# Reviewing a helical minibinder against an anti-sigma factor antagonist

This site on an anti-sigma factor antagonist places exposed nonpolar side chains close to arginines, lysines and aspartates. A binder has to shield the nonpolar surface from water without stranding a charge at its edge. All structures here are computed models, and all binding effects are predicted from them rather than measured.

Target sequence: MSLTKSISADAATLTIHIKGKFDFNLVQSFRQAYAQIDKSITKVIIDLRETDYMDSSALGMLLNMQKSIDTQVNKFEISNCQPQLKKILQISRFDKKFDIN

Starting binder, 88 residues: SFEEILVKNPEKQFKKLSSPEFKKLYKSFKKQIDEIHEKGGSAAEFDAVADKIEKAAEKIMDEGPSDDNILAAGLLLGLIVYIAVLQQ

The two are predicted to dock like this:
Amino acid sequence: MSLTKSISADAATLTIHIKGKFDFNLVQSFRQAYAQIDKSITKVIIDLRETDYMDSSALGMLLNMQKSIDTQVNKFEISNCQPQLKKILQISRFDKKFDIN
Amino acid sequence: SFEEILVKNPEKQFKKLSSPEFKKLYKSFKKQIDEIHEKGGSAAEFDAVADKIEKAAEKIMDEGPSDDNILAAGLLLGLIVYIAVLQQ
């Protein structure tokens, strides 16, 4: 599975795991991952540990997710970024809306 | 490299973009960046264009979650990466 999700033990954090290519082919699966989130969810983590490709459509998908659920979710994180990817996200000014680890 | 993909190969995303208005907007910003670069422009000139691009991407996303809006906003954010590459 190129996209999987998990919920933390306290039910407050949704983590979306992207494996392989983070591109527009995932747009429907990505939307579905946060479409009917439980009301207990207040934090979302995008885990990129296994992501080896990302293009500009992924930047748009991340922004769209943040805008779609920011009335309920107040902490957004992108985690396990390769150093080059972390730099790109900071250059693209994503650190204004996401904690990038 | 992620920089290379975001900067050199936007064509897949651009081809999927259906709006002629978003295509024109992307090309207009790309032209502005290239003109600044050709003239040996300052960091301040690049920052001003990057600010305009960021605002445009936010505005597109505020208009709705359509596939075209996602692609267009993403392509515009990729131009901010392009600016950074040109300044290296």

Each mutant carries one or more replacements in the binder and is compared with the template, meaning the best design so far. Target residues are labelled as such, and all others are the binder's.

## Helix 4 and the nonpolar face

The A50L, L75Y, L77I mutant is predicted to bind less avidly than the template. Leu50 packs against target Arg93, while Tyr75, like the leucine before it, only grazes target Ser56. In helix 4, Ile77 keeps target Leu59 but trades target Phe94 for Leu63, and Gln13 loses its hydrogen bond to target Asp55. The β-branched isoleucine may fit less well, though no replacement is isolated.

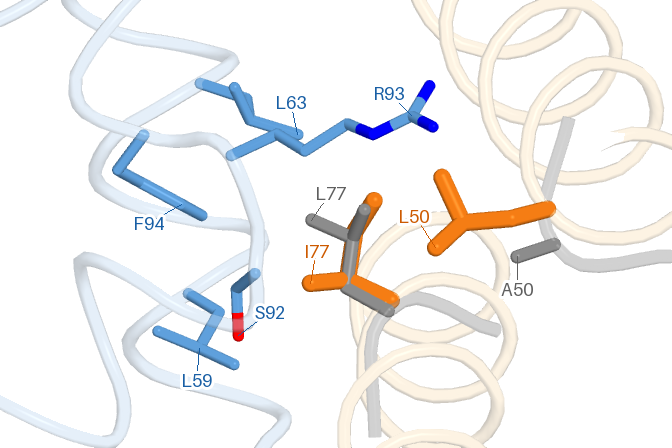
L77I and A50L near target Leu59, Leu63, Arg93 and Phe94, with old side chains gray, new ones orange and target residues blue. Dashes in these pictures mark polar contacts in a single prediction; the text goes by what most predictions agree on, which may be fewer bonds.

For F2K with I70Y, the model expects binding to fall sharply. Phe2, in helix 1, covers a broad patch including target Tyr53, Met54, Leu85 and Ile88, which Lys2 largely vacates. Tyr70 hydrogen-bonds to target Arg31 and Asn64 but gives up the isoleucine's packing on target Gly60 and Met61. The new bonds apparently cannot repay the lost burial.

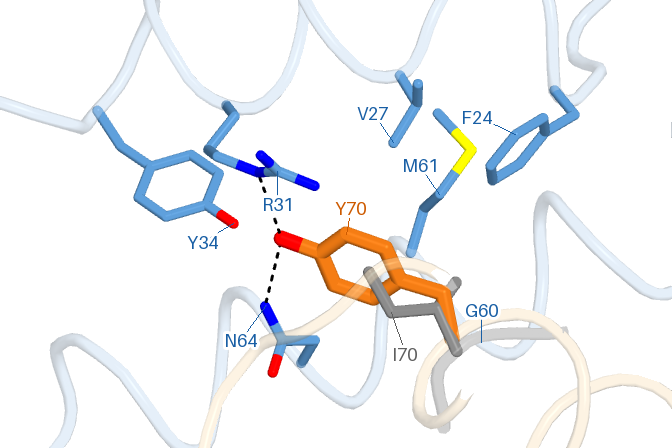
I70Y with target Phe24, Arg31, Gly60, Met61 and Asn64.

## Helix 3 and the basic rim

The predicted outcome for D51K with G74A is a large loss. Lys51 puts a positive charge where aspartate forms a salt bridge with target Arg93, although Asp47 takes up that pairing. Ala74, in helix 4, gains a backbone hydrogen bond to target Ser56 and packs on target Ser57, yet contacts elsewhere break. Charge repulsion and crowding are both plausible causes.

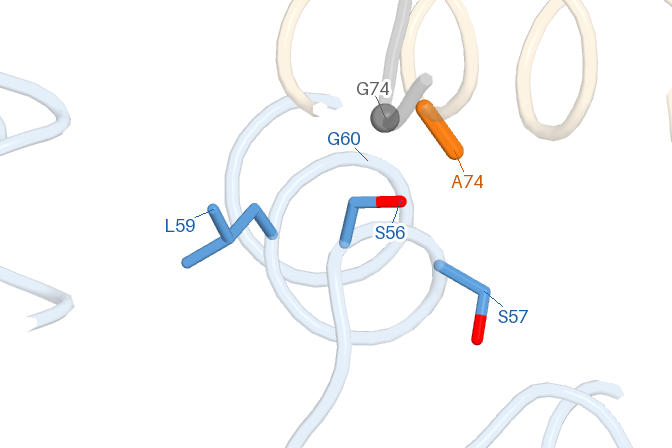
G74A with target Ser56, Ser57, Leu59 and Gly60.

The binder bearing D51I alone is predicted to stick worse than the template. Isoleucine hardly reaches target Arg93, and the separate bridge from Glu58 to target Lys67 also goes. This single replacement suggests that the carboxylate at 51 is itself useful.

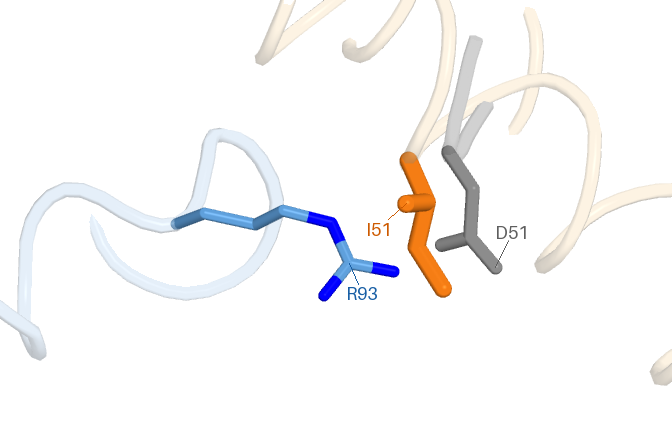
D51I beside target Arg93.

Together, D51W, E54A and E58Y greatly lower predicted affinity. In the template, these three helix 3 acids collectively pair with target Lys67, Arg93, Lys96 and Lys97. Trp51 and Tyr58 still lie against this rim, and Asp47 bridges to target Arg93, but Ala54 makes almost no contact. Aromatic packing seems a poor substitute for complementary charge here.

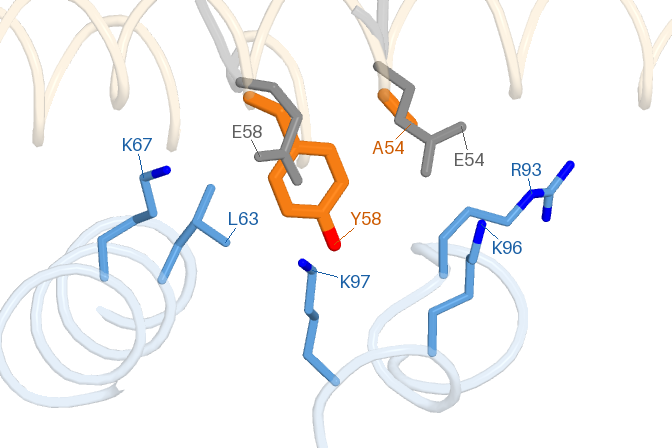
E58Y and E54A with target Leu63, Lys67, Arg93, Lys96 and Lys97.

## Helix 1 and its neighbors across the interface

The S1K, I5L, L77D mutant is predicted to bind far less avidly than the template. No reliable pose emerges, so its contacts cannot be read. In the template, Ser1 is peripheral, Ile5 rests on target Tyr53 and Asp55, and Leu77 meets target Leu59 and Phe94. The cost of burying an aspartate there is the likeliest explanation, though unproven.

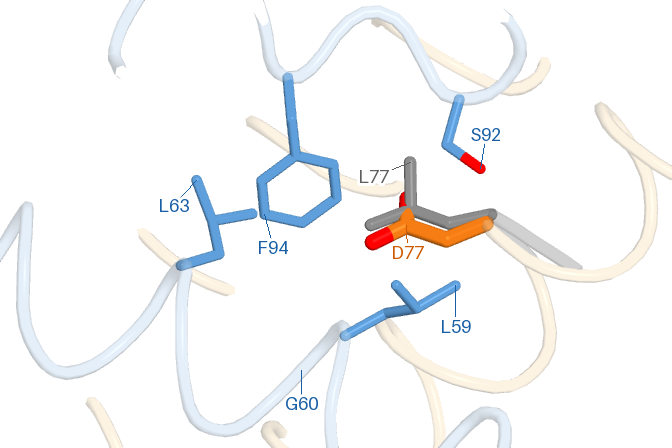
L77D laid onto the template's pose, with target Leu59, Leu63 and Phe94.

For L6Q, A50Y and M61Y, the model expects binding to drop steeply. Gln6 abandons the leucine's packing on target Asp55, Leu59 and Ile88, and Phe2 loses part of its patch. Tyr50 hydrogen-bonds to target Ile91 and Arg93, and Tyr61 to target Lys67 and Ser68 while leaving target Leu63. Again, added polar bonds do not appear to offset lost nonpolar packing.

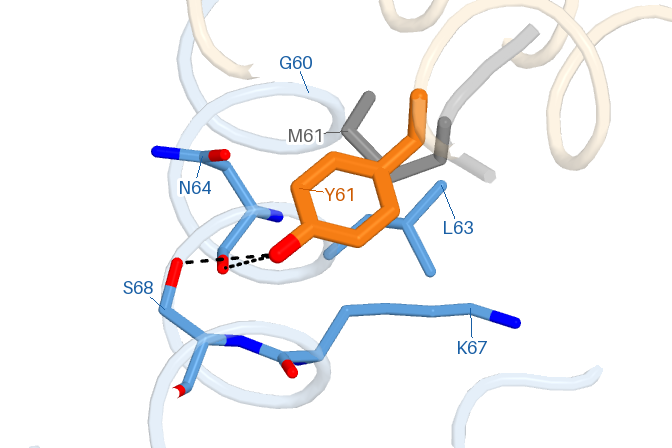
M61Y with target Leu63, Asn64, Lys67 and Ser68.

The predicted outcome for I80Q is a wash. Ile80, in helix 4, only skims target Ile91 and Ser92, and glutamine settles against that serine. With little burial to lose, this position seems to tolerate polarity.

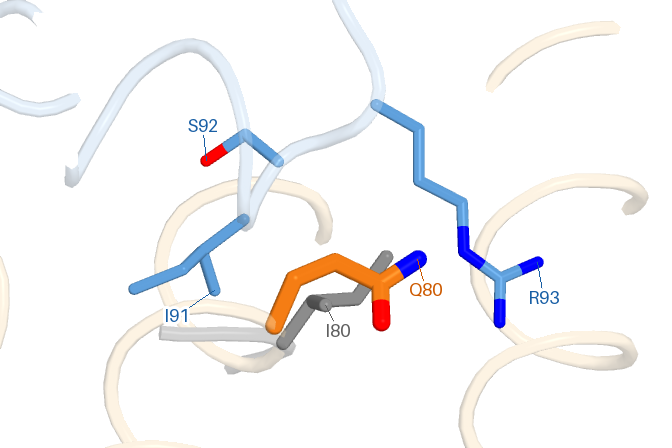
I80Q with target Ile91, Ser92 and Arg93.

The binder bearing E3Q, Q13K and M61Y is expected to stick worse than the template. Gln3 leaves target Ile88, Lys13 loses the glutamine's hydrogen bond to target Asp55, and Tyr61 keeps target Asn64 but not Leu63. As in the other Tyr61 mutant, Phe2 slips off target Asp52, Tyr53 and Met54. The tyrosine may shift the pose, but it is never tested alone.

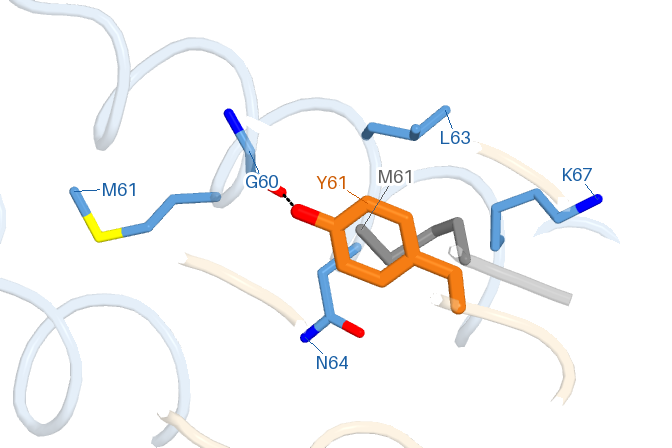
M61Y with target Gly60, Leu63, Asn64 and Lys67.

L6M keeps predicted affinity at about the template's baseline. Methionine retains all of the leucine's partners and adds target Met54. A flexible nonpolar chain can apparently do the same job, though the extra reach brings no clear benefit.

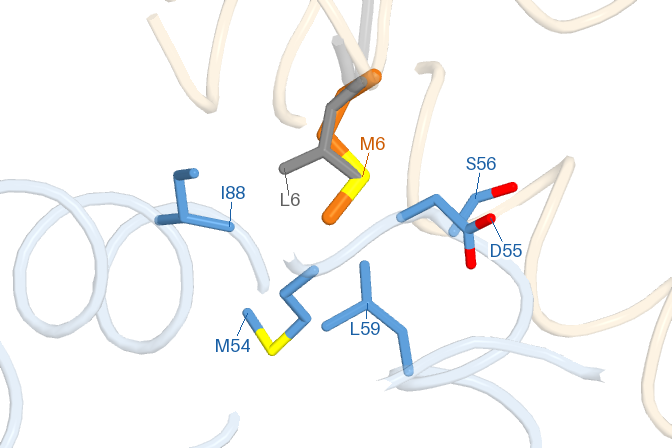
L6M with target Met54, Asp55, Ser56, Leu59 and Ile88.

## Along helices 1 and 3

The V49A mutant is predicted to bind more avidly than the template. Neither side chain at this helix 3 position makes steady contact with the target, so contacts do not explain the gain. Alanine's greater helix propensity or altered internal packing could contribute. V49A is carried into the template.

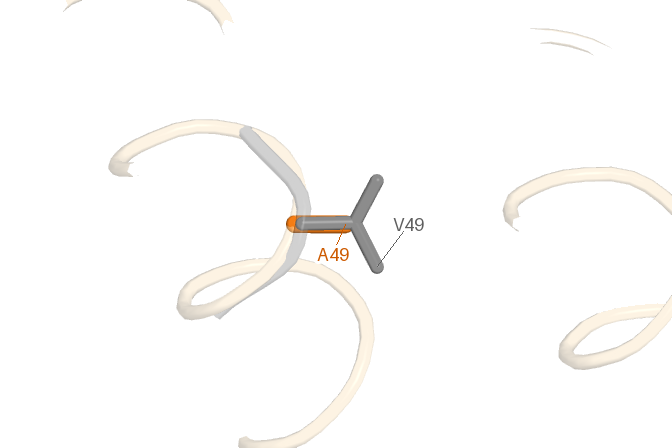
V49A, with no target residue close enough to be drawn.

For F2L with P65D, the model expects binding to rise. Leu2 covers a smaller patch than phenylalanine but stays on target Tyr53, Leu85 and Ile88, and Val81 gains target Ile91. In the loop before helix 4, Asp65 preserves proline's backbone hydrogen bond to target Arg31 and brings a negative charge near it. Either could be responsible, and both join the template.

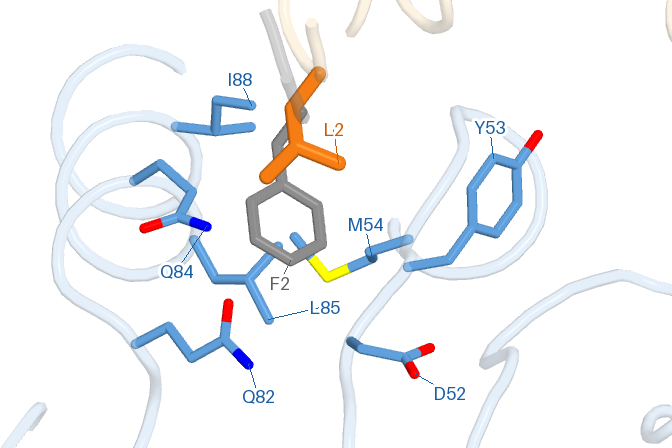
F2L with target Tyr53, Met54, Gln84, Leu85 and Ile88.

The predicted outcome for M61I is essentially no change. Isoleucine keeps target Leu63 and Asn64 and adds target Lys67. Asp65 exchanges its backbone bond to target Arg31 for a salt bridge, while Leu2 leaves target Ile88. These shifts may cancel, and the template retains Met61.

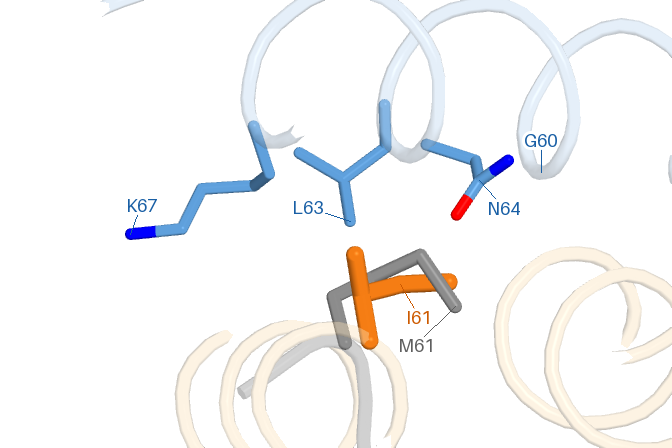
M61I with target Gly60, Leu63, Asn64 and Lys67.

The binder bearing P10M, K16N and M61I is predicted to stick better than the template. Ile61 packs as it does alone, Met10 just brushes target Ser56, and Asn16 gives up the lysine's contact with target Phe24. Glu3 gains target Lys87, and Glu58 packs on target Leu63 and Lys67. Since M61I alone is neutral, the helix 1 replacements probably contribute, perhaps by relieving a proline's strain on the helix. All three are carried forward.

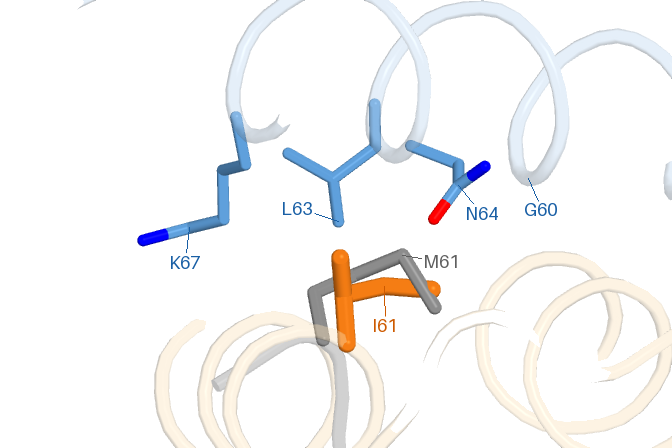
M61I among target Gly60, Leu63, Asn64 and Lys67.

## Around target Asp55 and Ser56

L2H with G74N sharply lowers predicted affinity relative to the template. His2 keeps target Gln84 but loses target Leu85. Asn74 presses on target Ser56 and Ser57, where glycine makes little contact, and Gln13 moves its hydrogen bond from target Asp55 to Ser56. As with Ala74, a side chain here may crowd the interface, although the more polar residue at 2 could also be at fault.

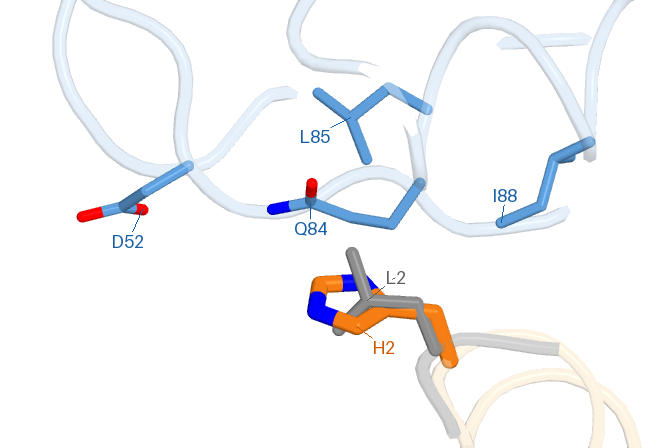
L2H with target Asp52, Gln84, Leu85 and Ile88.

The L6R, E54A, D67S mutant is expected to bind less avidly than the template. Arg6 finds no steady partner, even with target Asp55 nearby, and Leu2 loses its packing too. Ala54 forfeits the bridges to target Arg93 and Lys96. Ser67, in helix 4, stays on target Phe24 but cannot form the aspartate's bridge to target Arg31. Any of these losses could matter.

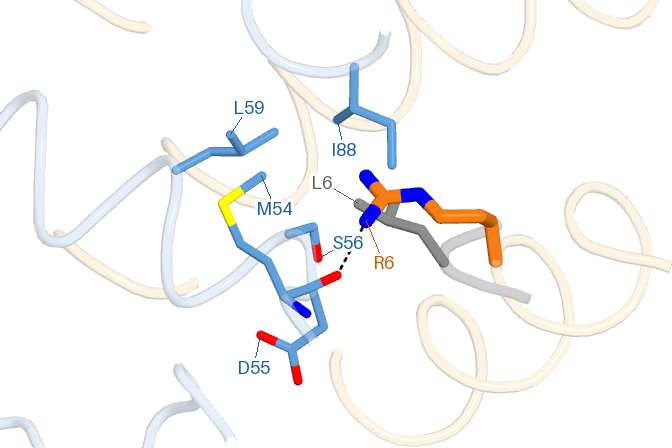
L6R with target Met54, Asp55, Ser56, Leu59 and Ile88.

For N9Q, Q13L and I80M, the model expects binding to hold. Gln9 remains peripheral, Leu13 packs on target Asp55 instead of hydrogen-bonding to it, and Met80 reaches target Ser92 and Arg93. The hydrogen bond from 13 therefore looks dispensable, at least in this combination. The template is unchanged.

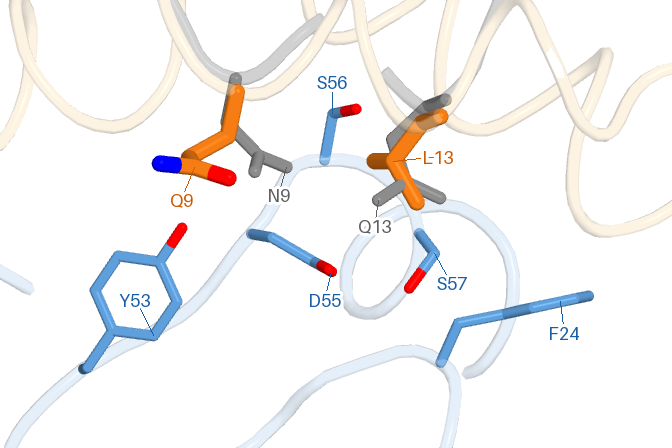
Q13L and N9Q with target Tyr53, Asp55 and Ser56.

## What the site asks of a binder

The best design combines F2L, P10M, K16N, V49A, M61I and P65D. It is predicted to bind far better than the start, with a confidently modelled interface.

Final binder: SLEEILVKNMEKQFKNLSSPEFKKLYKSFKKQIDEIHEKGGSAAEFDAAADKIEKAAEKIIDEGDSDDNILAAGLLLGLIVYIAVLQQ

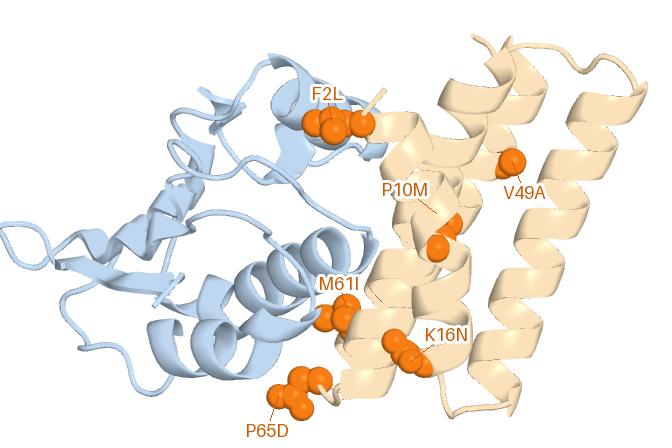
The final complex, with the target pale blue, the binder pale orange and side chains that differ from the start as orange spheres.

The predictions favor nonpolar side chains at the binder's anchors: Leu2 on target Leu85, leucine or methionine at 6 on target Ile88, Ile70 on target Phe24 and Met61, and Leu77 on target Leu59, Leu63 and Phe94. Isoleucine or methionine suits position 61, and Val81 and Ala84 cover target Ile91.

Around this packing, they favor acids. Binder Asp51 and Glu54 pair with target Arg93, Glu54 also with target Lys96, Glu58 with target Lys97, Asp62 with target Lys67, and Asp67 with target Arg31. Only Asp51 is tested alone.

They disfavor removing those acids, placing polar or charged residues at 2, 6 or 77, using tyrosine at 61 or 70, and adding a side chain at Gly74, though most of this evidence comes from combined replacements. Position 80 is permissive, and V49A shows that predicted binding can also improve through a residue with no steady target contact.